The target was tubulin polymerization promoting protein family member 2, from Sauria.

Target sequence: MMSELEKAFHKFAMYGDTAATGNDMTGKNFSKMLKDCGVMDGKAVTSTDVDIVFNKVKTKGARTINFAEFQQAMKELCGKRFKGKSPEEALQAVYALMEGKEPANVGVPNPAPLTSLPQHQISLPSQIHRLPQGTV

Starting antibody Fv, with its heavy (HC) and light (LC) chains each numbered sequentially: VH: QVQLVQSGAEVKKPGASVKVSCKASGYISTDDNINWMRQAPGQGLEWMGWIKLGGGSTTYADKFQGRVTFTLDTSISTAYMELSRLRSDDTAVYYCARGYVLLGILLFLKWGQGTLVTVSS VL: DVVMTQSPLSLPVTLGQPASISCRSSQSLVDSDDYDMLHWYLQKPGQSPQLLIYLAEFRLWGVPDRFSGSGSGTDFTLKISRVEAEDVGVYYCMQSLTSPLTFGQGTKLEIK

Backbone model:
Amino acid sequence: MMSELEKAFHKFAMYGDTAATGNDMTGKNFSKMLKDCGVMDGKAVTSTDVDIVFNKVKTKGARTINFAEFQQAMKELCGKRFKGKSPEEALQAVYALMEGKEPANVGVPNPAPLTSLPQHQISLPSQIHRLPQGTV
Amino acid sequence: QVQLVQSGAEVKKPGASVKVSCKASGYISTDDNINWMRQAPGQGLEWMGWIKLGGGSTTYADKFQGRVTFTLDTSISTAYMELSRLRSDDTAVYYCARGYVLLGILLFLKWGQGTLVTVSS
Amino acid sequence: DVVMTQSPLSLPVTLGQPASISCRSSQSLVDSDDYDMLHWYLQKPGQSPQLLIYLAEFRLWGVPDRFSGSGSGTDFTLKISRVEAEDVGVYYCMQSLTSPLTFGQGTKLEIK
Repeated sequence: MMSELEKAFHKFAMYGDTAATGNDMTGKNFSKMLKDCGVMDGKAVTSTDVDIVFNKVKTKGARTINFAEFQQAMKELCGKRFKGKSPEEALQAVYALMEGKEPANVGVPNPAPLTSLPQHQISLPSQIHRLPQGTV
Repeated sequence: QVQLVQSGAEVKKPGASVKVSCKASGYISTDDNINWMRQAPGQGLEWMGWIKLGGGSTTYADKFQGRVTFTLDTSISTAYMELSRLRSDDTAVYYCARGYVLLGILLFLKWGQGTLVTVSS
Repeated sequence: DVVMTQSPLSLPVTLGQPASISCRSSQSLVDSDDYDMLHWYLQKPGQSPQLLIYLAEFRLWGVPDRFSGSGSGTDFTLKISRVEAEDVGVYYCMQSLTSPLTFGQGTKLEIK
């Protein structure tokens, strides 16, 4: 009896990762899930927030998170994403974004695997900009 | 794409006060804080304290307690650091930095460009 | 206060060679969740500091993989596998476990 959230977690955990059993999620797929579902909106929740949360909730030394650790990550991010809601309301709003979602296919109907870069490195830190020092 | 822009350089005499501004643009969470650091010429970084963006609570390093005041003007997204009773050894570049607070972790992800304050007789 | 001690304070390096910077804290930086609250910043000449490594070992997105952090408890190391000209500057470790937040003295990396 998996919840709709747990079903979504397993679908994203298996996306494009031949080592995935659906029970463990890589940082790449975690970032993709939060982006595809709109939890990572590039404003309130950025790719930097997502990377930090992943590394803090995973077991030290591990490369993946399980569903319980994923839920902890959502508890940490929900208040940032939905300011002005109670913690419980913010968490339910984040879950509502993700329930029933599946990974978006990124332009590959006949996939030759991307062999050059991990997808984790494709996340851009949108909040990091150089200030125009005195020249503007 | 948070940017922090600080006010310009200042020259002060001993005993005076200085007020440095730090204007934030872009999205900033009320859970975050603005930290103030300084760096004397040719020296390392020294943390002076922080002000929380939500509620305006402050923490001052003991060394500066009683001489420094942090304030906010949320209507213009600007934090201020005022240092009083200046001495020549207060000559430094003063930095503001956005303190990201997540999972009990505090990181200085974005810094202002720095403000040189020179205290000389 | 937690005292952060870096060595060396001056680090001349030939381009393309490795560099290693040590940071030692006067007390353990491990938090209640078993993470080291130790971070590395680089201040390039004429610039504000920038974060490179957080929680002792994790590279911030966009930081080249030639940078790596290691260590735990009281002893930490930043390594650059192959120094490039853009790596010149002063490296600082910083602890965020207890107030006041404290930095190491800095390690000035320069090309010889």

No experiment stood behind these structures or binding outcomes; all were computed predictions.

The first swap, HC Ile28Leu, did not appreciably alter the binder's predicted affinity. Neither side chain made steady contact with the target from this spot in CDR-H1. The binder shifted, losing hydrogen bonds from HC Ser29 to target Lys83 and from LC Tyr35 to the backbone of target Lys58, apparently at little cost. The starting sequence remained the working design.

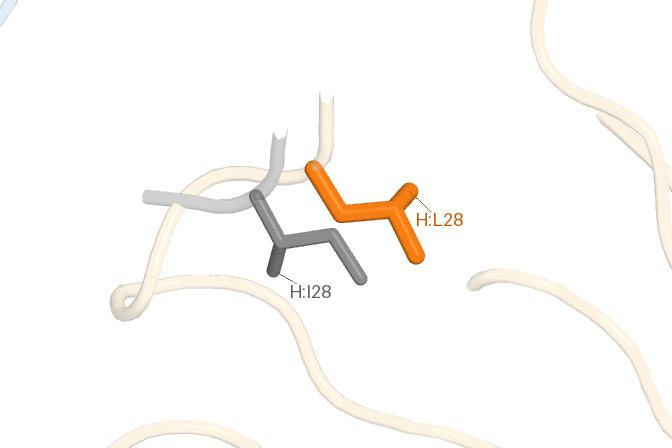
HC Ile28Leu, with no target residue near enough to draw; close-ups show the old side chain in gray, the new one in orange and target residues in blue. In every panel, a dashed line is a polar contact in that particular model; the description keeps to bonds found in a majority of the models.

If HC Ile105Asn were made, binding would probably be severely compromised. The isoleucine, in CDR-H3, had rested against target Lys56, whereas the asparagine variant could not be placed reliably on the target. Lysine has a long hydrocarbon stem beneath its charge, and a small polar amide was plausibly a poor partner for it.

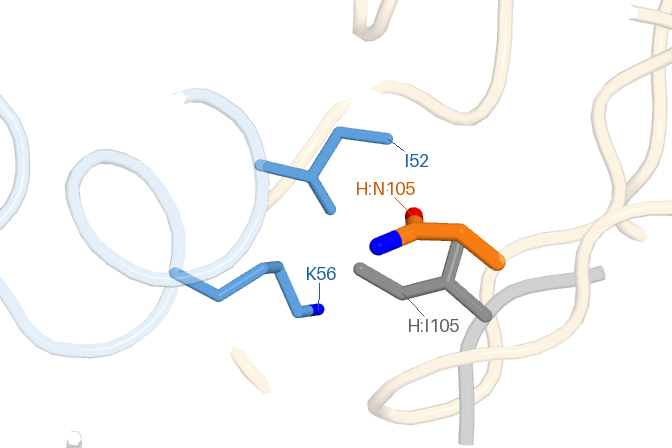
HC Ile105Asn, with target Ile52 and Lys56.

The predicted affinity conferred by LC Asp34Ala roughly equaled that of the working design. This CDR-L1 residue hydrogen-bonded to target Lys60 through its own backbone, so alanine could keep the bond even as the binder moved. With nothing gained, the aspartate stayed.

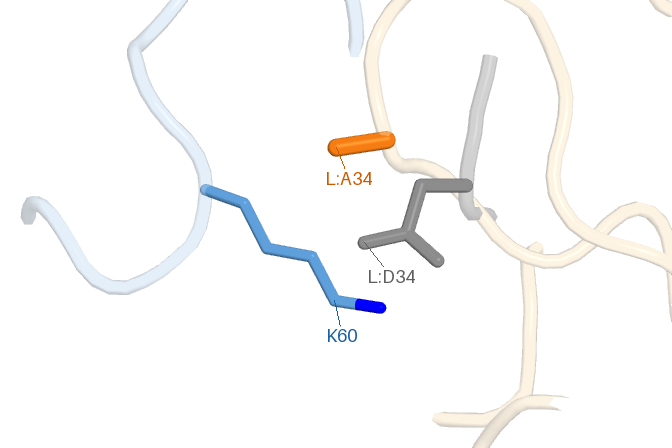
LC Asp34Ala, with target Lys60.

The LC Tyr54Ile variant was modelled as a far worse binder than the working design. Although a framework residue, the tyrosine had lain against target Ile52 and hydrogen-bonded to target Asn55. With isoleucine, no convincing complex emerged. Hydrophobicity alone seemed insufficient here, pointing to a need for the ring's reach, its hydroxyl or both.

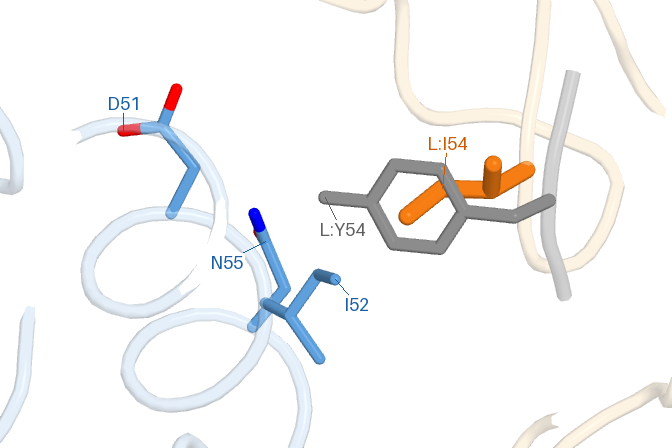
LC Tyr54Ile, with target Asp51, Ile52 and Asn55.

Within CDR-L1, the LC Asp36Gly swap left predicted affinity about where it was. It removed a salt bridge to target Lys60, and as the binder shifted, the backbone of HC Leu103 lost its hydrogen bond to target Lys56. Salt bridges can contribute little when water competes for both charges, which may explain the tolerance. The swap was not kept.

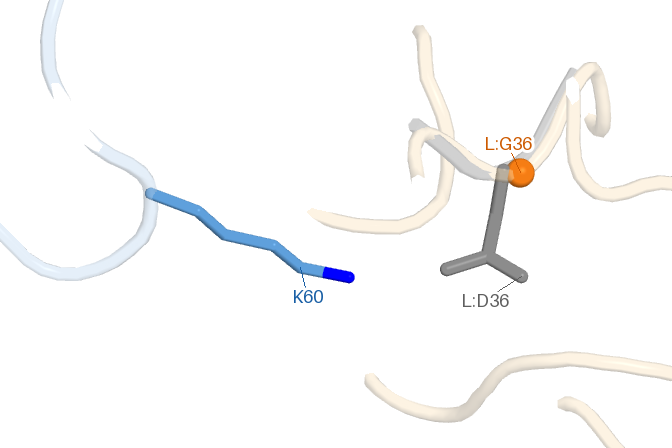
LC Asp36Gly, with target Lys60.

With LC Tyr35His, binding would probably be improved. The CDR-L1 tyrosine had leaned on target Lys56 and hydrogen-bonded to the target backbone at Asn55, Lys56 and Lys58. Histidine kept all of this except the Asn55 bond and also lay against target Lys60. In the adjusted complex, HC Leu102 reached target Glu76 and LC Leu55 reached target Lys56, while HC Tyr27 left target Lys43. The smaller ring may have let the binder settle more favorably while still bonding to the backbone. This variant became the working design.

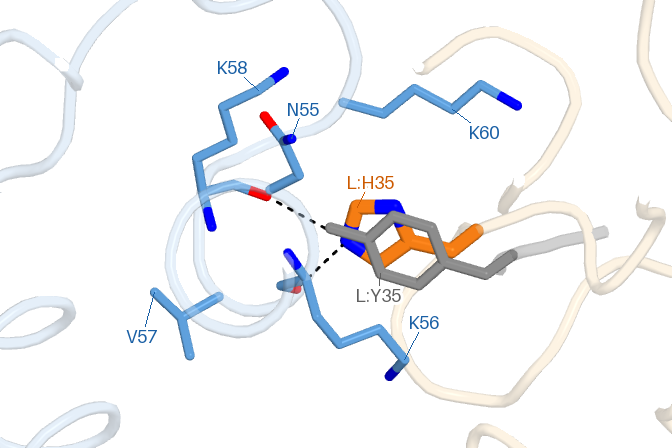
LC Tyr35His, with target Asn55, Lys56, Val57, Lys58 and Lys60.

The predicted affinity conferred by HC Leu103Gln, HC Ile105Trp and LC Met37Trp together trailed far behind that of the working design. HC Leu103 had contacted target Lys56 and Glu76, HC Ile105 had pressed on the same lysine, and LC Met37 had grazed it. The variant gave no dependable bound structure. Two tryptophans may have crowded that lysine, but no single swap could be blamed.

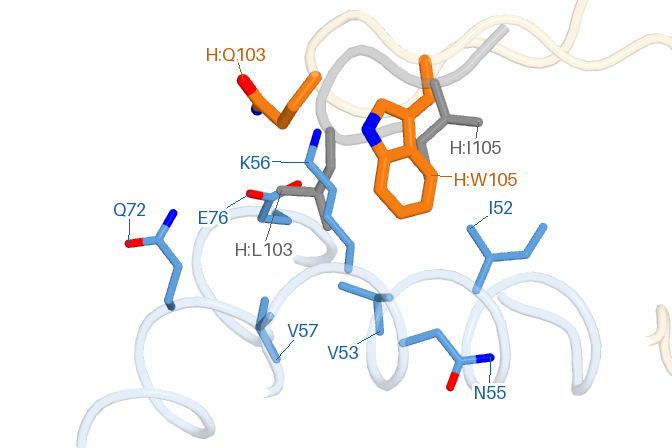
HC Leu103Gln and HC Ile105Trp, with target residues including Ile52, Val53, Lys56 and Glu76.

The HC Ile105Leu variant was predicted to be a better binder than the working design, and replaced it. Leucine gave up isoleucine's contact with target Lys56 and only brushed target Ile52, so the local contacts did not explain the gain. The binder did shift, and HC Tyr27 formed a hydrogen bond to target Lys83. Taken with the asparagine result, this suggested a preference for an aliphatic side chain whose branching influenced how the loop sat.

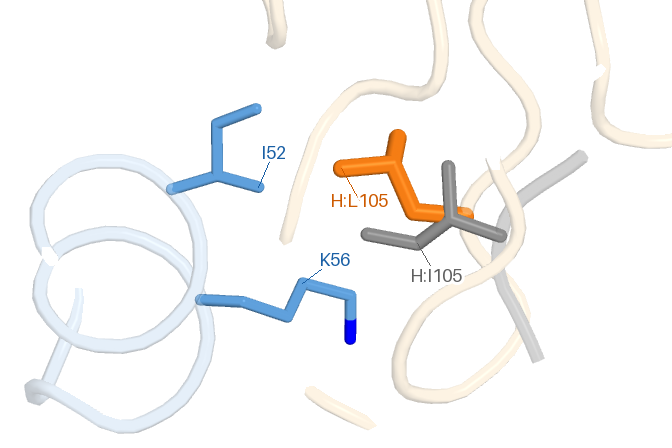
HC Ile105Leu, with target Ile52 and Lys56.

In CDR-L2, LC Phe58Asn made little difference to predicted affinity and was not adopted. The ring had covered target Asn55 and Lys58, while asparagine touched only Asn55. As the binder moved, LC Glu57 formed a salt bridge to target Lys58 and met target Lys60, and LC Tyr54 settled against target Asn55. These gains may have offset losing both the ring and HC Tyr27's contact with target Ala44.

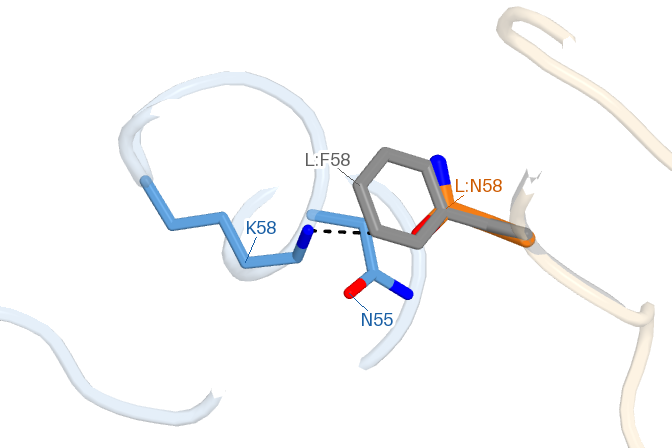
LC Phe58Asn, with target Asn55 and Lys58 and the old binder overlaid on the new pose.

If HC Leu103Ser, LC Leu29Val and LC Glu57Tyr were made together, binding would probably be improved. HC Ser103 kept leucine's contact with target Glu76 but not with Lys56. LC Tyr57 lay against target Lys60, which the glutamate had hardly reached, and LC position 29 had no steady target contact either way.

Elsewhere, HC Leu102 met target Lys80, HC Leu105 met target Lys56, and the LC Asp34 backbone bonded to target Lys60. HC Tyr27 lost its hold on target Lys83, but HC Arg98 no longer sat near the like charge of target Lys80. Better packing on lysines and less repulsion could both have helped, though the credit could not be divided among the swaps. All three entered the working design.

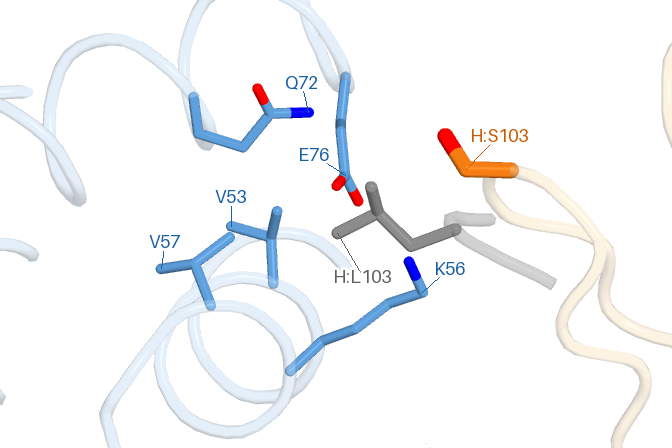
HC Leu103Ser, with target Val53, Lys56, Val57, Gln72 and Glu76.

Tried again in this new setting, LC Phe58Asn conferred a predicted affinity about equal to the working design's. Asparagine still touched target Asn55 and replaced the ring's packing against target Lys58 with a hydrogen bond. The trade appeared even, and phenylalanine stayed.

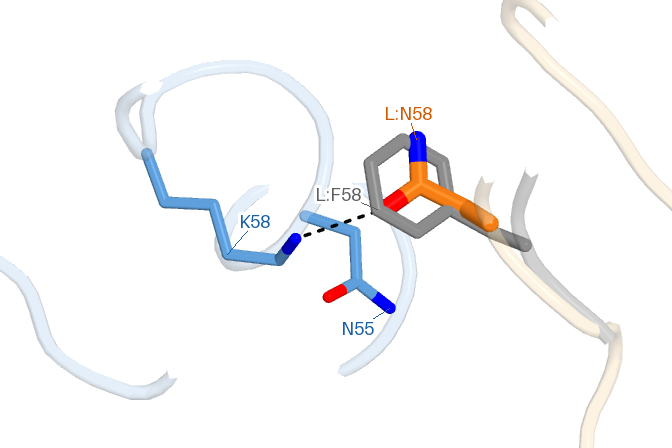
LC Phe58Asn, with target Asn55 and Lys58.

The HC Leu102Tyr variant was computed to be a much worse binder than the working design. This CDR-H3 leucine had nestled among target Val53, Glu76 and Lys80. Tyrosine kept those neighbors, reached target Lys56 and hydrogen-bonded to Glu76. However, the binder shifted: HC Leu105 lost target Lys56, and HC Ser103 exchanged its contact with target Glu76 for a backbone bond to Lys56. The larger, more polar ring probably fitted poorly between these helical stretches, despite its extra contacts.

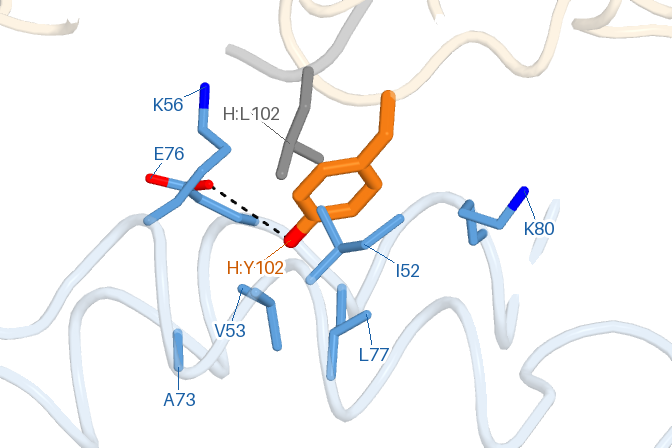
HC Leu102Tyr, with target residues including Val53, Lys56, Glu76 and Lys80.

Further along CDR-H3, HC Leu109His sharply decreased predicted affinity. Leucine had only skimmed target Thr48, and histidine made no steady contact, too small a difference to explain the result. One possibility was that the leucine supported the loop's own shape.

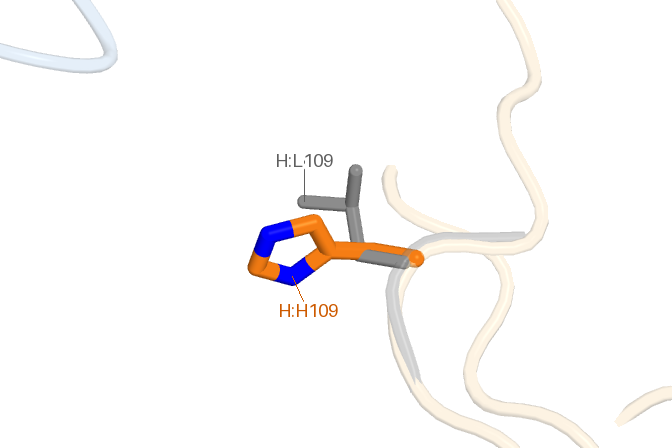
HC Leu109His, with the old binder overlaid on the new pose and no target residue near enough to draw.

With HC Ile28Leu, HC Asp31Thr and LC Tyr57Glu combined, binding would probably be much the same. In CDR-H1, HC Asp31's salt bridge to target Lys83 gave way to a threonine hydrogen bond to target Lys80, and HC Leu28 just reached Lys83. LC Glu57 kept little of the tyrosine's contact with target Lys60. Among other rearrangements, HC Tyr27 bonded to the backbone of target Lys80, while HC Leu102 left that residue for target Ile52 and Lys56. Gains and losses seemed to cancel, and the working design stood.

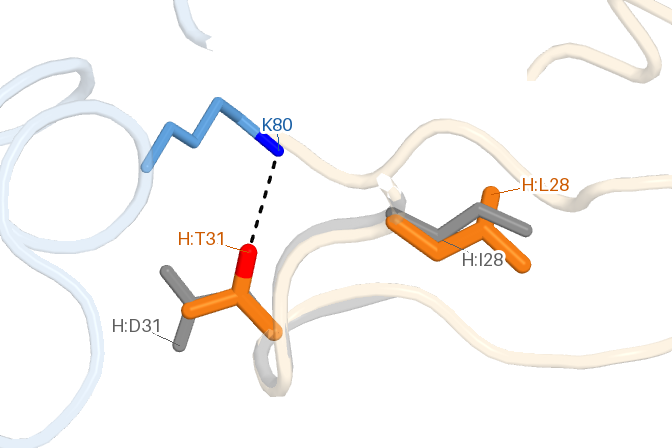
HC Asp31Thr and HC Ile28Leu, with target Lys80 and the old binder overlaid on the new pose.

The expected affinity conferred by HC Asp31Thr, HC Tyr100Leu and LC Phe58Asp trailed that of the working design. HC Tyr100, in CDR-H3, had hydrogen-bonded to target Asp49 and lain against both it and Ile52; leucine kept only the Ile52 contact. HC Thr31 touched target Lys80 in place of the bridge to Lys83, while LC Asp58 stayed against target Asn55 and formed a salt bridge to target Lys58. Since the other two positions had tolerated changes before, losing HC Tyr100 was the likeliest cause, though it was never tested alone.

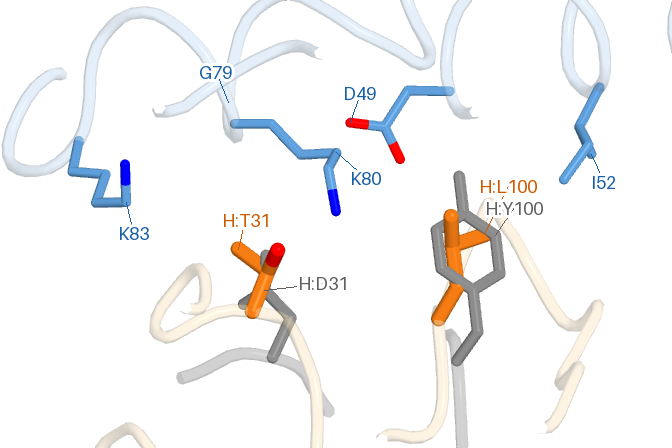
HC Tyr100Leu and HC Asp31Thr, with target Asp49, Ile52, Gly79, Lys80 and Lys83.

The variant carrying HC Val101Phe, HC Leu102Tyr and LC Phe58Asn was predicted to bind far worse than the working design. HC Phe101 lost valine's faint contact with target Lys80, and LC Asn58 again hydrogen-bonded to target Lys58. HC Tyr102 retained leucine's partners and added a bond to the backbone of target Glu76. That tyrosine had been costly alone and could account for the drop, leaving the effect of HC Phe101 unknown.

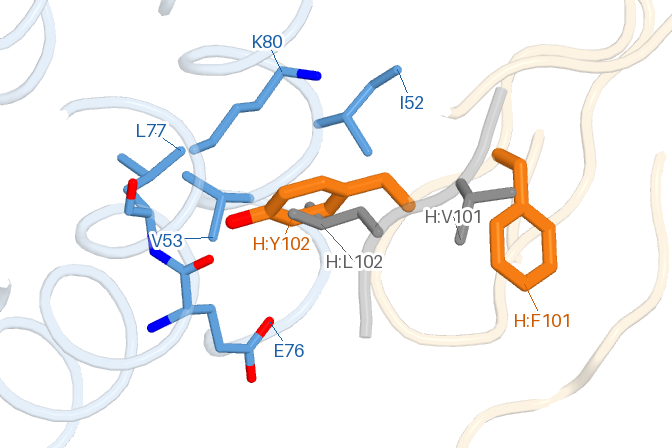
HC Leu102Tyr and HC Val101Phe, with target Ile52, Val53, Glu76, Leu77 and Lys80.

Together, HC Leu102Tyr, LC Tyr57Glu and LC Phe58Asn greatly decreased predicted affinity. HC Tyr102 hydrogen-bonded to target Glu76 and touched Lys56 instead of Lys80, while HC Ser103 lost its contact with Glu76. LC Glu57 formed a salt bridge to target Lys58 and a bond to the backbone of target Gly61, and LC Asn58 also bonded to that lysine. These polar contacts did not rescue the variant, and HC Tyr102 was again the probable liability.

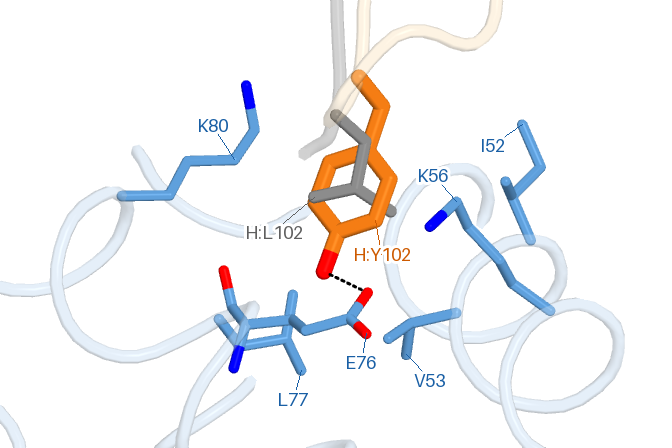
HC Leu102Tyr, with target Ile52, Val53, Lys56, Glu76, Leu77 and Lys80.

The best design overall carried HC Leu103Ser, HC Ile105Leu, LC Leu29Val, LC Tyr35His and LC Glu57Tyr. Its interface was modelled with confidence, and it was predicted to bind far better than the starting antibody.

Final sequence: VH: QVQLVQSGAEVKKPGASVKVSCKASGYISTDDNINWMRQAPGQGLEWMGWIKLGGGSTTYADKFQGRVTFTLDTSISTAYMELSRLRSDDTAVYYCARGYVLSGLLLFLKWGQGTLVTVSS VL: DVVMTQSPLSLPVTLGQPASISCRSSQSVVDSDDHDMLHWYLQKPGQSPQLLIYLAYFRLWGVPDRFSGSGSGTDFTLKISRVEAEDVGVYYCMQSLTSPLTFGQGTKLEIK

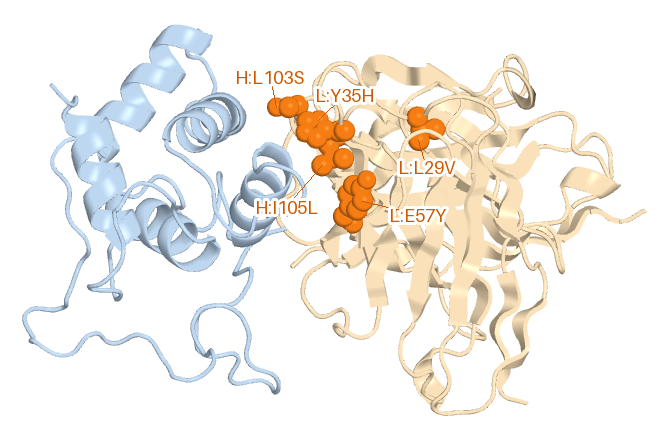
The whole final complex, with the target in pale blue, the binder in pale orange and the side chains that differ from the start as orange spheres.

The predictions favored a binder that laid well-fitted side chains across this target's helices and along its many lysines. In CDR-H3, that meant leucine at HC 102 against target Val53, Glu76 and Lys80, leucine at HC 105 against target Lys56, and probably tyrosine at HC 100 for target Asp49 and Ile52. Serine sufficed at HC 103, while leucine was preferred at HC 109 despite scant contact. On the light chain, they favored tyrosine at LC 54 for target Ile52 and Asn55, and histidine at LC 35 to touch target Lys56 and bond to its backbone.

The contacts with the target's loop residues Lys58, Lys60 and Lys83 looked more forgiving, as LC 34, LC 36 and LC 58 each tolerated a swap alone, and LC 57 and HC 31 did so in combination. The predictions argued against tyrosine at HC 102, asparagine at HC 105, histidine at HC 109, isoleucine at LC 54 and, less certainly, added bulk around target Lys56. They favored preserving the apparent fit of the central side chains over adding hydrogen bonds or salt bridges around them.